The target is a bacterial acylphosphatase.

Target sequence: MNAGVKIVVTGVVTGVGFRWFVMRTAEKLGVTGKVRNRFNGSVEIEAEGKRNALEALVGEVRIGPRMASIRGVNVEWVPYEGKFKNFDVAF

Starting binder sequence: DDEDEELERESRLIIRYARKILRDRGEEAAEFPSAIPPLRRFEKLFRKFLRHRKRFSPEERERRAQELDRIDGQMRRVLEAERRRRR

Predicted structure:
Amino acid sequence: MNAGVKIVVTGVVTGVGFRWFVMRTAEKLGVTGKVRNRFNGSVEIEAEGKRNALEALVGEVRIGPRMASIRGVNVEWVPYEGKFKNFDVAF
Amino acid sequence: DDEDEELERESRLIIRYARKILRDRGEEAAEFPSAIPPLRRFEKLFRKFLRHRKRFSPEERERRAQELDRIDGQMRRVLEAERRRRR
């Protein structure tokens, strides 16, 4: 079953390789979407794919790369829309 | 073998990632010269990656990709400060 998810990660999460970590993880899990650093210091992820793959992505995001210090992870499940062709970095 | 294929796939992903950053930040650095030093560091590291990628271990490639992202984060902070100053 396909789903969508929006994830917002707060903490010391920009400048620590977080976007690369997410992009690599998403590629391995076969999910599409985008990840971006926000000016407020958070990392925003929007992803679509199979529900179980998205759940795995959320789990990996809660761990993060070694250099990150995560204070919070907000997860919002949304309907699948088929709006992404691949997984990319956004600005 | 299968390890070589995975290495090539991972390298293409890192290259796609880095090229997107270079394109977008190059346009921004043309407007805000204080972003040029970190952009030059990003370019140097990426060129080193391209030259040596087949000799890097998986761990070294991961470290290089994370460092590229880290430098882009520095560029973002510089650009944000510049925009605030010019208001």
């Amino acid at each position: 079953m396909n789903a969508g998810v929006k994830i917002v990660v707060t903490g010391v999460v920009t400048g620590v390789g977080f976007r690369w970590f997410v992009m690599r993880t998403a590629e391995k899990l076969g999910v599409t979407g985008k990840v971006r650093n926000r000016f407020n210091g958070s990392v925003e992820i929007e992803a679509e794919g199979k529900r179980n793959a998205l759940e795995a992505l959320v789990g990996e995001v809660r761990i993060g790369p070694r250099m990150a210090s995560i204070r919070g992870v907000n997860v919002e499940w949304v309907p699948y829309e088929g709006k992404f062709k691949n997984f990319d970095v956004a600005f | 073998d299968d390890e070589d294929e995975e290495l090539e796939r991972e390298s293409r992903l890192i290259i796609r990632y880095a090229r997107k950053i270079l394109r977008d930040r190059g346009e921004e650095a043309a407007e805000f010269p204080s972003a040029i030093p970190p952009l030059r560091r990003f370019e140097k590291l990426f060129r080193k990656f391209l030259r040596h990628r087949k000799r890097f271990s998986p761990e070294e490639r991961e470290r290089r990709a994370q460092e590229l992202d880290r430098i882009d984060g520095q560029m973002r902070r510089v650009l944000e400060a510049e925009r605030r100053r010019r208001r």

All structures and outcomes here are computed predictions about the binding interface, not measurements.

Is the Y17W/E80K design predicted to bind more tightly than its parent, the starting binder? No, more weakly. The substitutions enlarge a ring on the binder's helix 1 and reverse a charge on helix 3. Neither binder can be placed reliably on the target, so contacts offer no explanation.

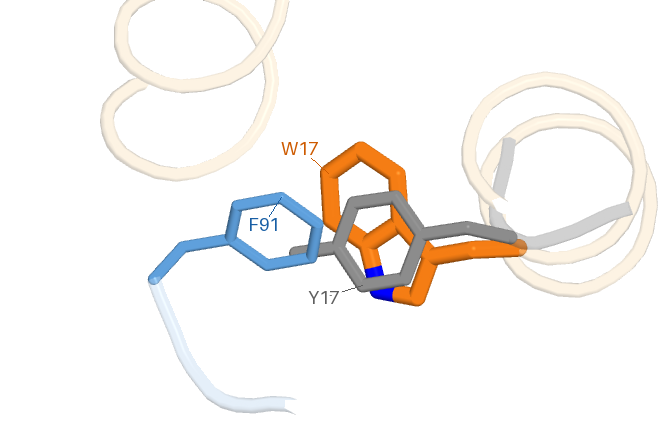
Y17W is shown near target Phe91 with the old binder laid onto the new pose, the old side chain in gray, the new one in orange and the target in blue. In every panel, a dashed line is a polar contact in that particular model; the text counts only contacts that most of the models share.

In what direction, if any, would E62L/D69L/R77N move predicted binding? Downward. Three charged side chains on helix 3 become neutral, again without a trustworthy pose to explain the result.

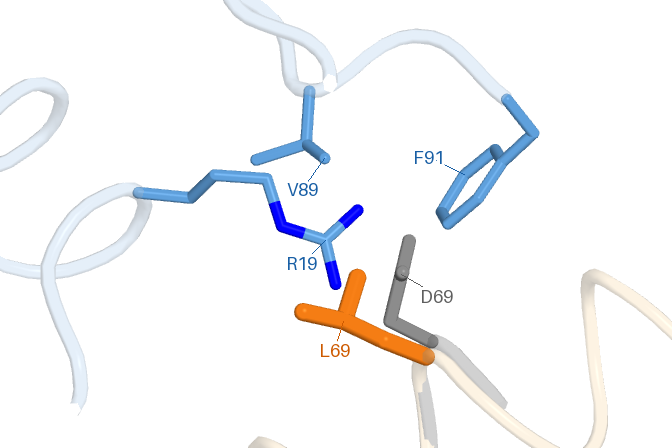
D69L is shown with target Arg19, Val89 and Phe91, the old binder laid onto the new pose.

Suppose Y17F/E62R/E80Y were introduced: what would happen to binding? Little change is predicted. Removing a hydroxyl, reversing a charge and adding a ring leave the pose uncertain, and the parent stays.

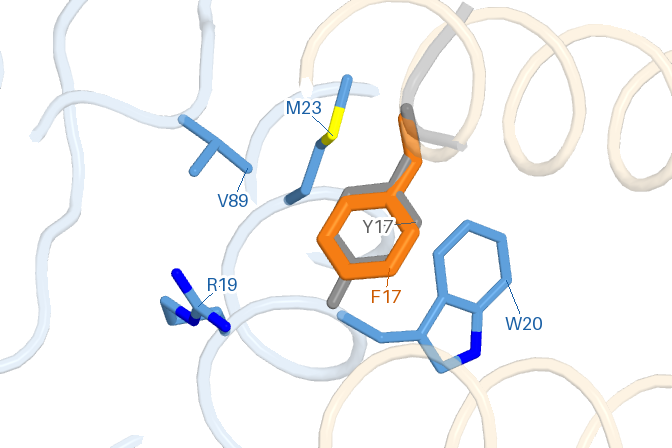
Y17F is shown with target Arg19, Trp20, Met23 and Val89.

Would the binder bind better or worse after E62Y/D69L/G73F? Worse, by prediction. Helix 3 trades two acids and a glycine for bulky, mostly hydrophobic side chains, yet finds no definite place on the target.

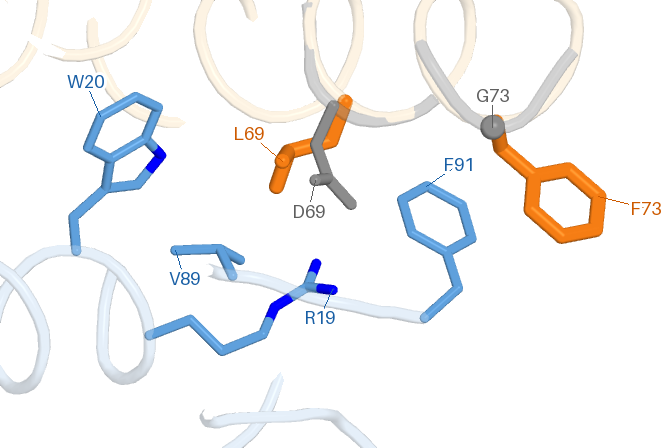
D69L/G73F is shown with target Arg19, Trp20, Val89 and Phe91, the old binder laid onto the new pose.

Is the K20A/A65V design expected to bind more tightly than the parent? Yes, and it becomes the new parent. A credible pose emerges, with binder Val65 on helix 3 resting against target Trp20 and binder Ala20 on helix 1 just brushing target Phe91. Valine offers the indole ring more nonpolar surface, and losing the long, charged lysine may ease the approach. Either could account for the gain.

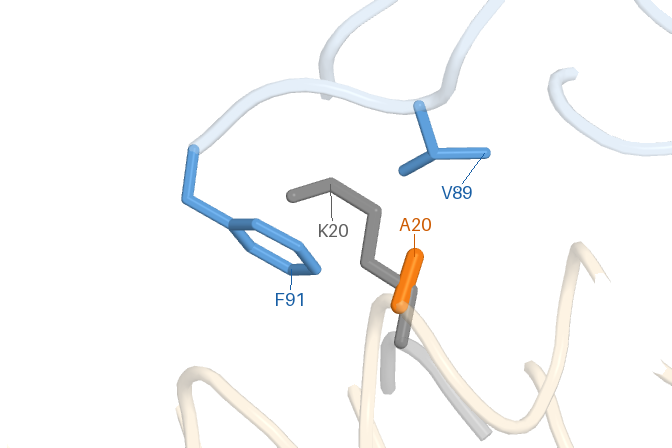
K20A is shown with target Val89 and Phe91.

Which way, if any, would Y17F/G73D move computed binding? Sharply upward, and both substitutions carry forward. Binder Phe17 lies against target Arg19, Trp20, Met23 and Val89, as the tyrosine did. On helix 3, where Gly73 had no lasting contact, Asp73 hydrogen-bonds to target Thr14 and sits against it and Gly15. Binder Asp69 and Arg76 also gain hydrogen bonds to the target backbone, at Val16 and Phe39 respectively. This polar anchoring plausibly helps, though the two substitutions are not tested apart.

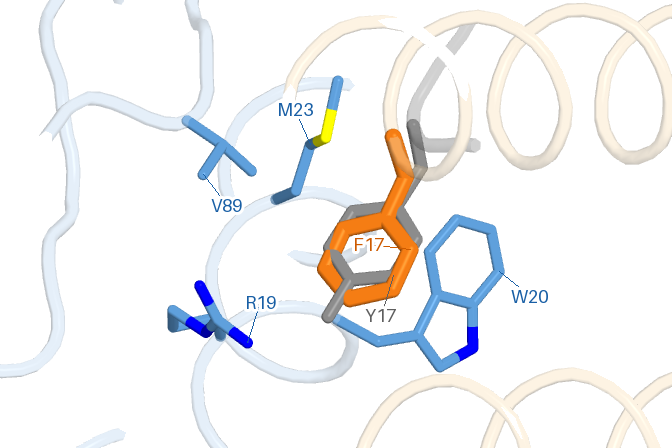
Y17F is shown among target Arg19, Trp20, Met23 and Val89.

Suppose the binder took L13M/F17D/V65W: how would binding respond? It is predicted to weaken greatly, and the parent stays. In the parent, binder Leu13, Phe17 and Val65 all touch target Trp20, and Leu13 also reaches target Met23, Arg24 and Glu27. Now no reliable pose remains. A charge in this largely nonpolar cluster, or an oversized ring at its edge, could be responsible.

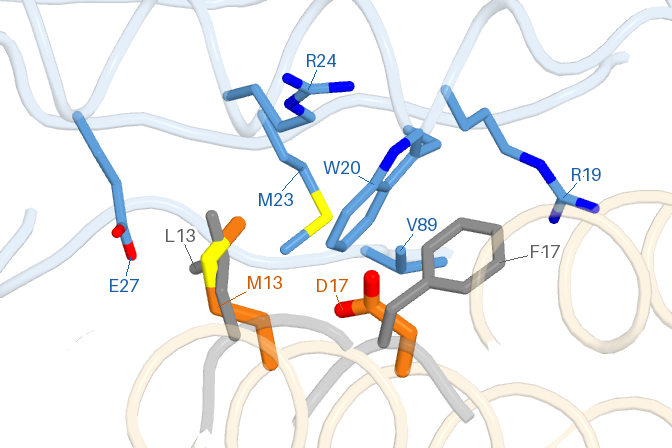
L13M/F17D is shown with target Arg19, Trp20, Met23, Arg24, Glu27 and Val89.

Would binding be better or worse after D4A/E10L? Worse, as modelled. Position 4 on helix 1 has no stable target contact either way. Binder Leu10 meets target Trp20 as Glu10 did, and binder Glu62 adds packing there, so the contacts do not explain the decline.

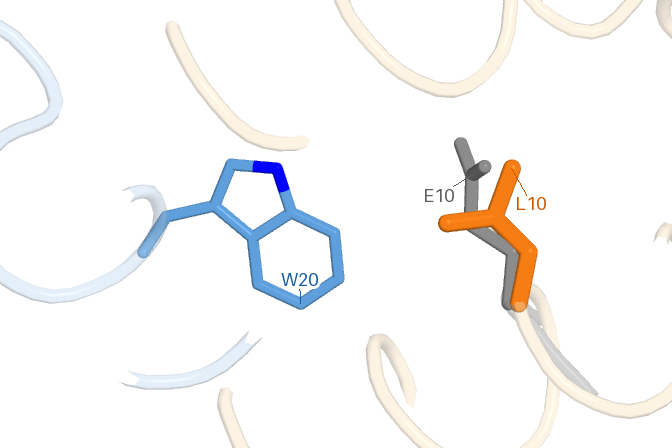
E10L is shown beside target Trp20.

Does the E62D/R70I design bind more tightly than the parent? No, predicted binding is weaker. On helix 3, Asp62 keeps the salt bridge to target Arg24 but loses the hydrogen bond to target Trp20, perhaps because it is shorter. Binder position 70 only grazes target Gly15 before and after. Binder Arg76 also lets go of target Phe39, which may add to the cost.

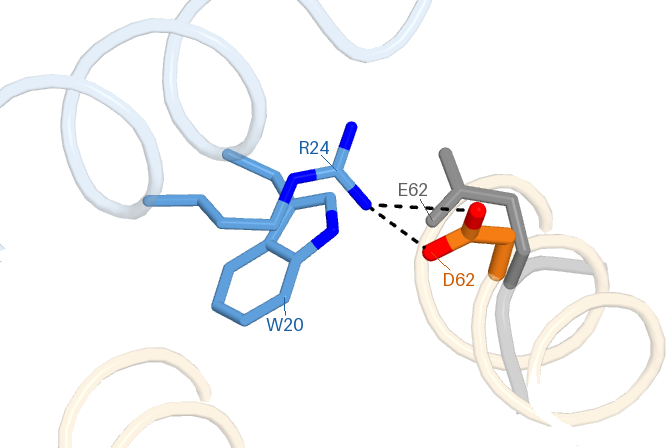
E62D is shown with target Trp20 and Arg24.

In what direction would I21Y/D69E/R76S move predicted binding? Steeply downward. Binder Tyr21 touches target Phe91 as isoleucine did. Binder Asp69 hydrogen-bonds to the backbone of target Gly15, Val16 and Gly17, whereas the longer Glu69 bonds along Gly17 to Trp20, keeping the salt bridge to target Arg19. Meanwhile binder Ser76 cannot reach target Phe39, and binder Phe17 leaves target Arg19 and Trp20. The new hydrogen bonds may come at the price of a poorer overall fit.

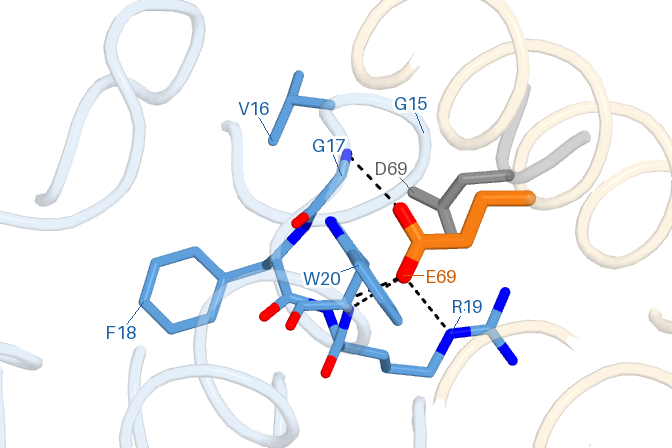
D69E is shown with the target stretch from Gly15 to Trp20.

Suppose R16S/F17W/R76Q were introduced: what would happen to binding? Probably little, according to the prediction, so the parent stays. Binder Ser16 gives up arginine's salt bridge to target Asp88 and its hydrogen bond to the backbone of target Phe87. Binder Trp17 retains only target Met23 and Val89, and binder Gln76 merely skims target Asn37 to Phe39. New salt bridges, from binder Arg9 to target Glu27 and binder Glu10 to target Arg24, may compensate.

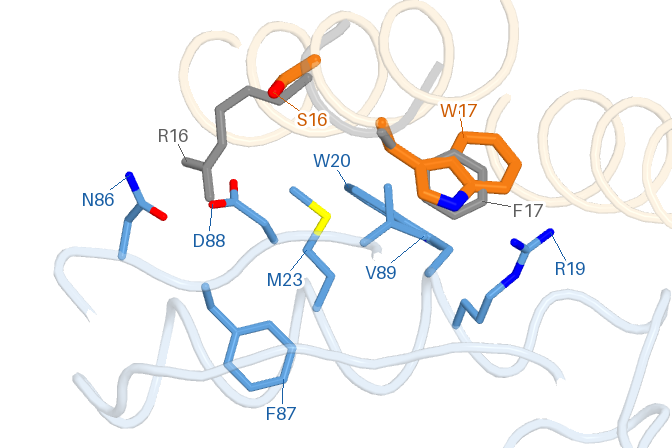
R16S/F17W is shown with target Arg19, Trp20, Met23 and Asn86 to Val89.

Would the binder fare better or worse with E10L/D24E/K44R? Better in predicted binding, making this design the parent. Binder Leu10 still meets target Trp20, binder Glu24 still meets target Phe91, and position 44 on helix 2 has no regular partner on the target. Binder Glu62 adds packing against target Trp20, while binder Glu80 replaces Arg76 against target Phe39. These small shifts single out no cause, and E10L also belongs to the unsuccessful D4A/E10L pair.

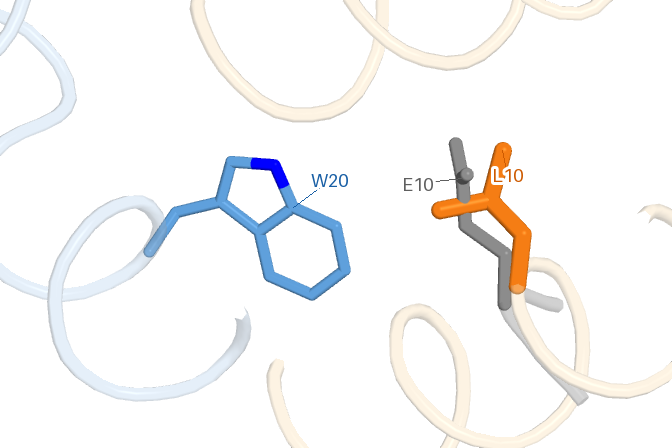
E10L is shown with target Trp20.

Is the A20M/D69R design predicted to bind more tightly than the parent? No, far more weakly. The pose becomes uncertain. In the parent, binder Asp69 hydrogen-bonds to the backbone of target Val16 and Gly17 and pairs with target Arg19. Arginine cannot accept those bonds and would probably repel that partner. Methionine may also crowd target Val89 and Phe91, which binder Ala20 lightly touches.

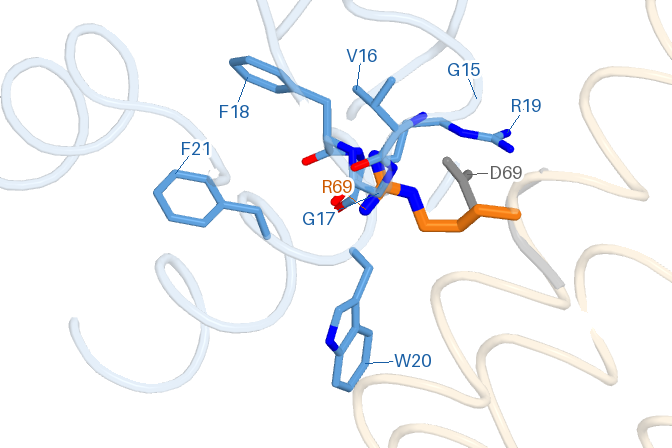
D69R is shown with target Gly15 to Phe21, the variant laid onto the parent's pose.

Which way, if any, would Q66T/R76Q move expected binding? Upward, and both substitutions are kept. On helix 3, Thr66 settles against target Val16, where glutamine had no persistent contact. Binder Gln76 gives up arginine's hydrogen bond to the backbone of target Arg38 and only brushes that region. Threonine's methyl group suits a valine neighbour, and binder Asp69 gains a hydrogen bond to the backbone of target Gly15, so a closer fit to this loop may outweigh the loss.

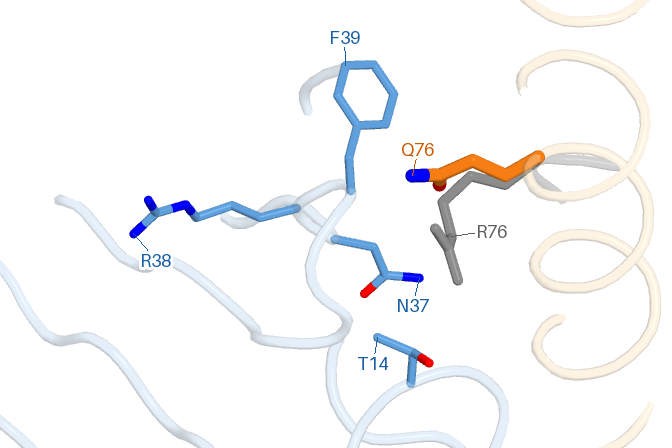
R76Q is shown with target Thr14, Asn37, Arg38 and Phe39.

Suppose the binder took L13S/E62D: what would binding do? It is expected to weaken. Binder Leu13 spans target Trp20, Met23, Arg24 and Glu27, while serine keeps only the Trp20 packing and hydrogen-bonds to Glu27. Binder Asp62 this time retains the hydrogen bond to target Trp20 and adds a salt bridge to target Arg24. The polar gains seem not to repay the lost nonpolar cover.

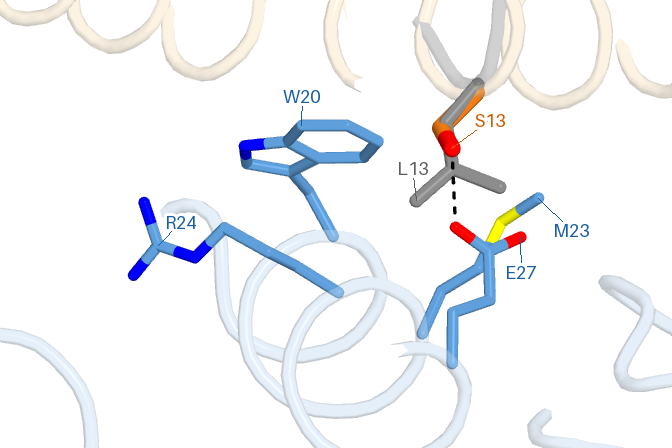
L13S is shown with target Trp20, Met23, Arg24 and Glu27.

Would binding be better or worse after F17Y/T66M? Worse, in the prediction. Binder Tyr17 has the same neighbours as phenylalanine, binder Met66 touches target Met67 instead of Val16, and binder Leu10 loses target Arg24. The restored hydroxyl may be awkward to bury, or the departure from the loop may matter.

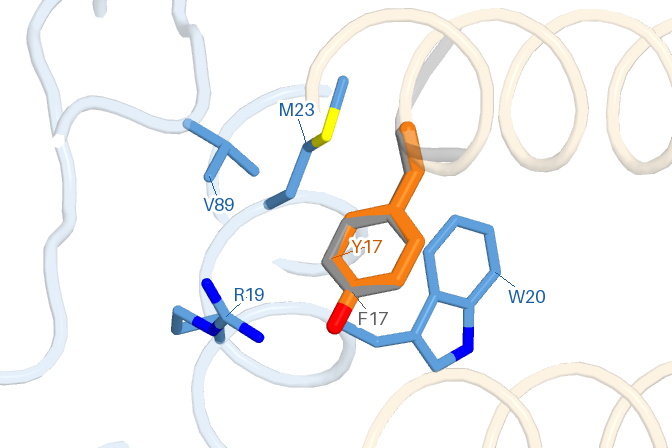
F17Y is shown with target Arg19, Trp20, Met23 and Val89.

Does the E6L/R83I design bind more tightly than the parent? No, computed binding is far weaker. Neither position has a steady target contact in the parent. Binder Leu6 now lies on target Trp20, Met23 and Glu27, while binder Ile83 remains unengaged. The pose shifts, and binder Leu13 loses target Trp20 and Met23. The new leucine may compete for the same patch, drawing helix 1 out of register.

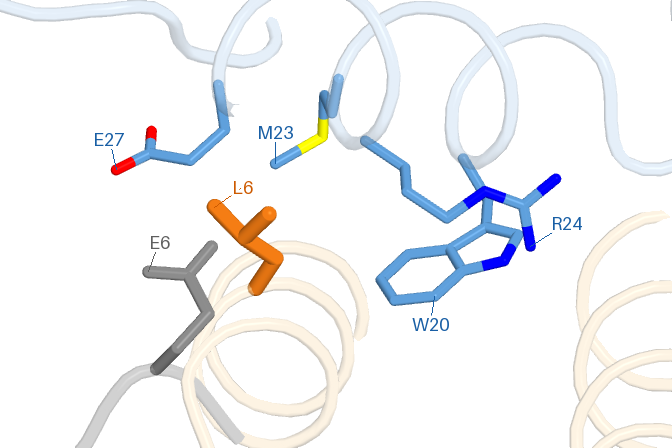
E6L is shown with target Trp20, Met23, Arg24 and Glu27, the old binder laid onto the new pose.

In what direction would I14A/I21A move predicted binding? Downward. On helix 1, Ala14 still touches target Trp20 and Ala21 still touches target Phe91, but with smaller side chains. Binder Leu13, Arg16 and Phe17 lose packing against target Arg24, Met23 and Trp20 respectively, suggesting that one or both isoleucines help seat the whole helix.

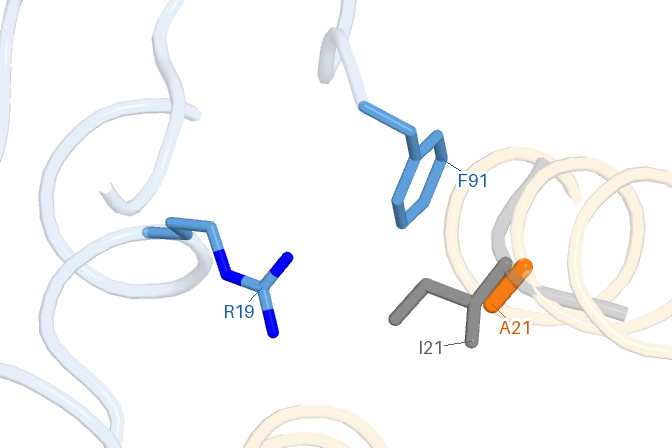
I21A is shown with target Arg19 and Phe91.

The best design overall carries E10L/Y17F/K20A/D24E/K44R/A65V/Q66T/G73D/R76Q. It has a confidently modelled interface and is predicted to bind far better than the start.

Final binder sequence: DDEDEELERLSRLIIRFARAILRERGEEAAEFPSAIPPLRRFERLFRKFLRHRKRFSPEERERRVTELDRIDDQMQRVLEAERRRRR

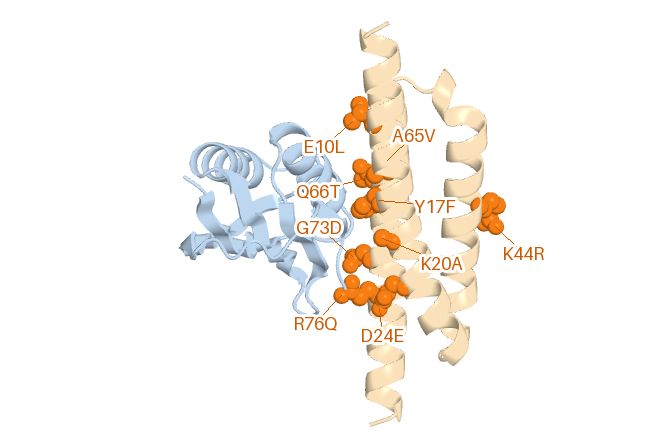
The whole final complex is shown with the target in pale blue, the binder in pale orange and the side chains that differ from the start as orange spheres.

For this target, the predictions favor a nonpolar face around its Trp20 and Met23, built from binder Leu13, Ile14, Phe17 and Val65. Binder Ile21 extends that face to target Phe91, with a small alanine beside it at position 20. At the rim, binder Glu62 hydrogen-bonds to target Trp20, and binder Arg16 pairs with target Glu27 and Asp88, although that arginine appears replaceable when other contacts compensate.

Along the target loop from Thr14 to Gly17, the predictions favor short polar side chains on helix 3: Asp69 for the loop backbone and target Arg19, Asp73 for target Thr14, and Thr66 against target Val16. Binder Asp72 and Arg77 add links to target Arg19 and Thr14 respectively.

The predictions disfavor designs that lengthen or reverse the acid at binder position 69, shorten the one at 62, put a charge at 17, shrink the hydrophobic residues at 13, 14 and 21, or add a competing leucine at 6. Each of these cautions is inferred from substitutions made in combination.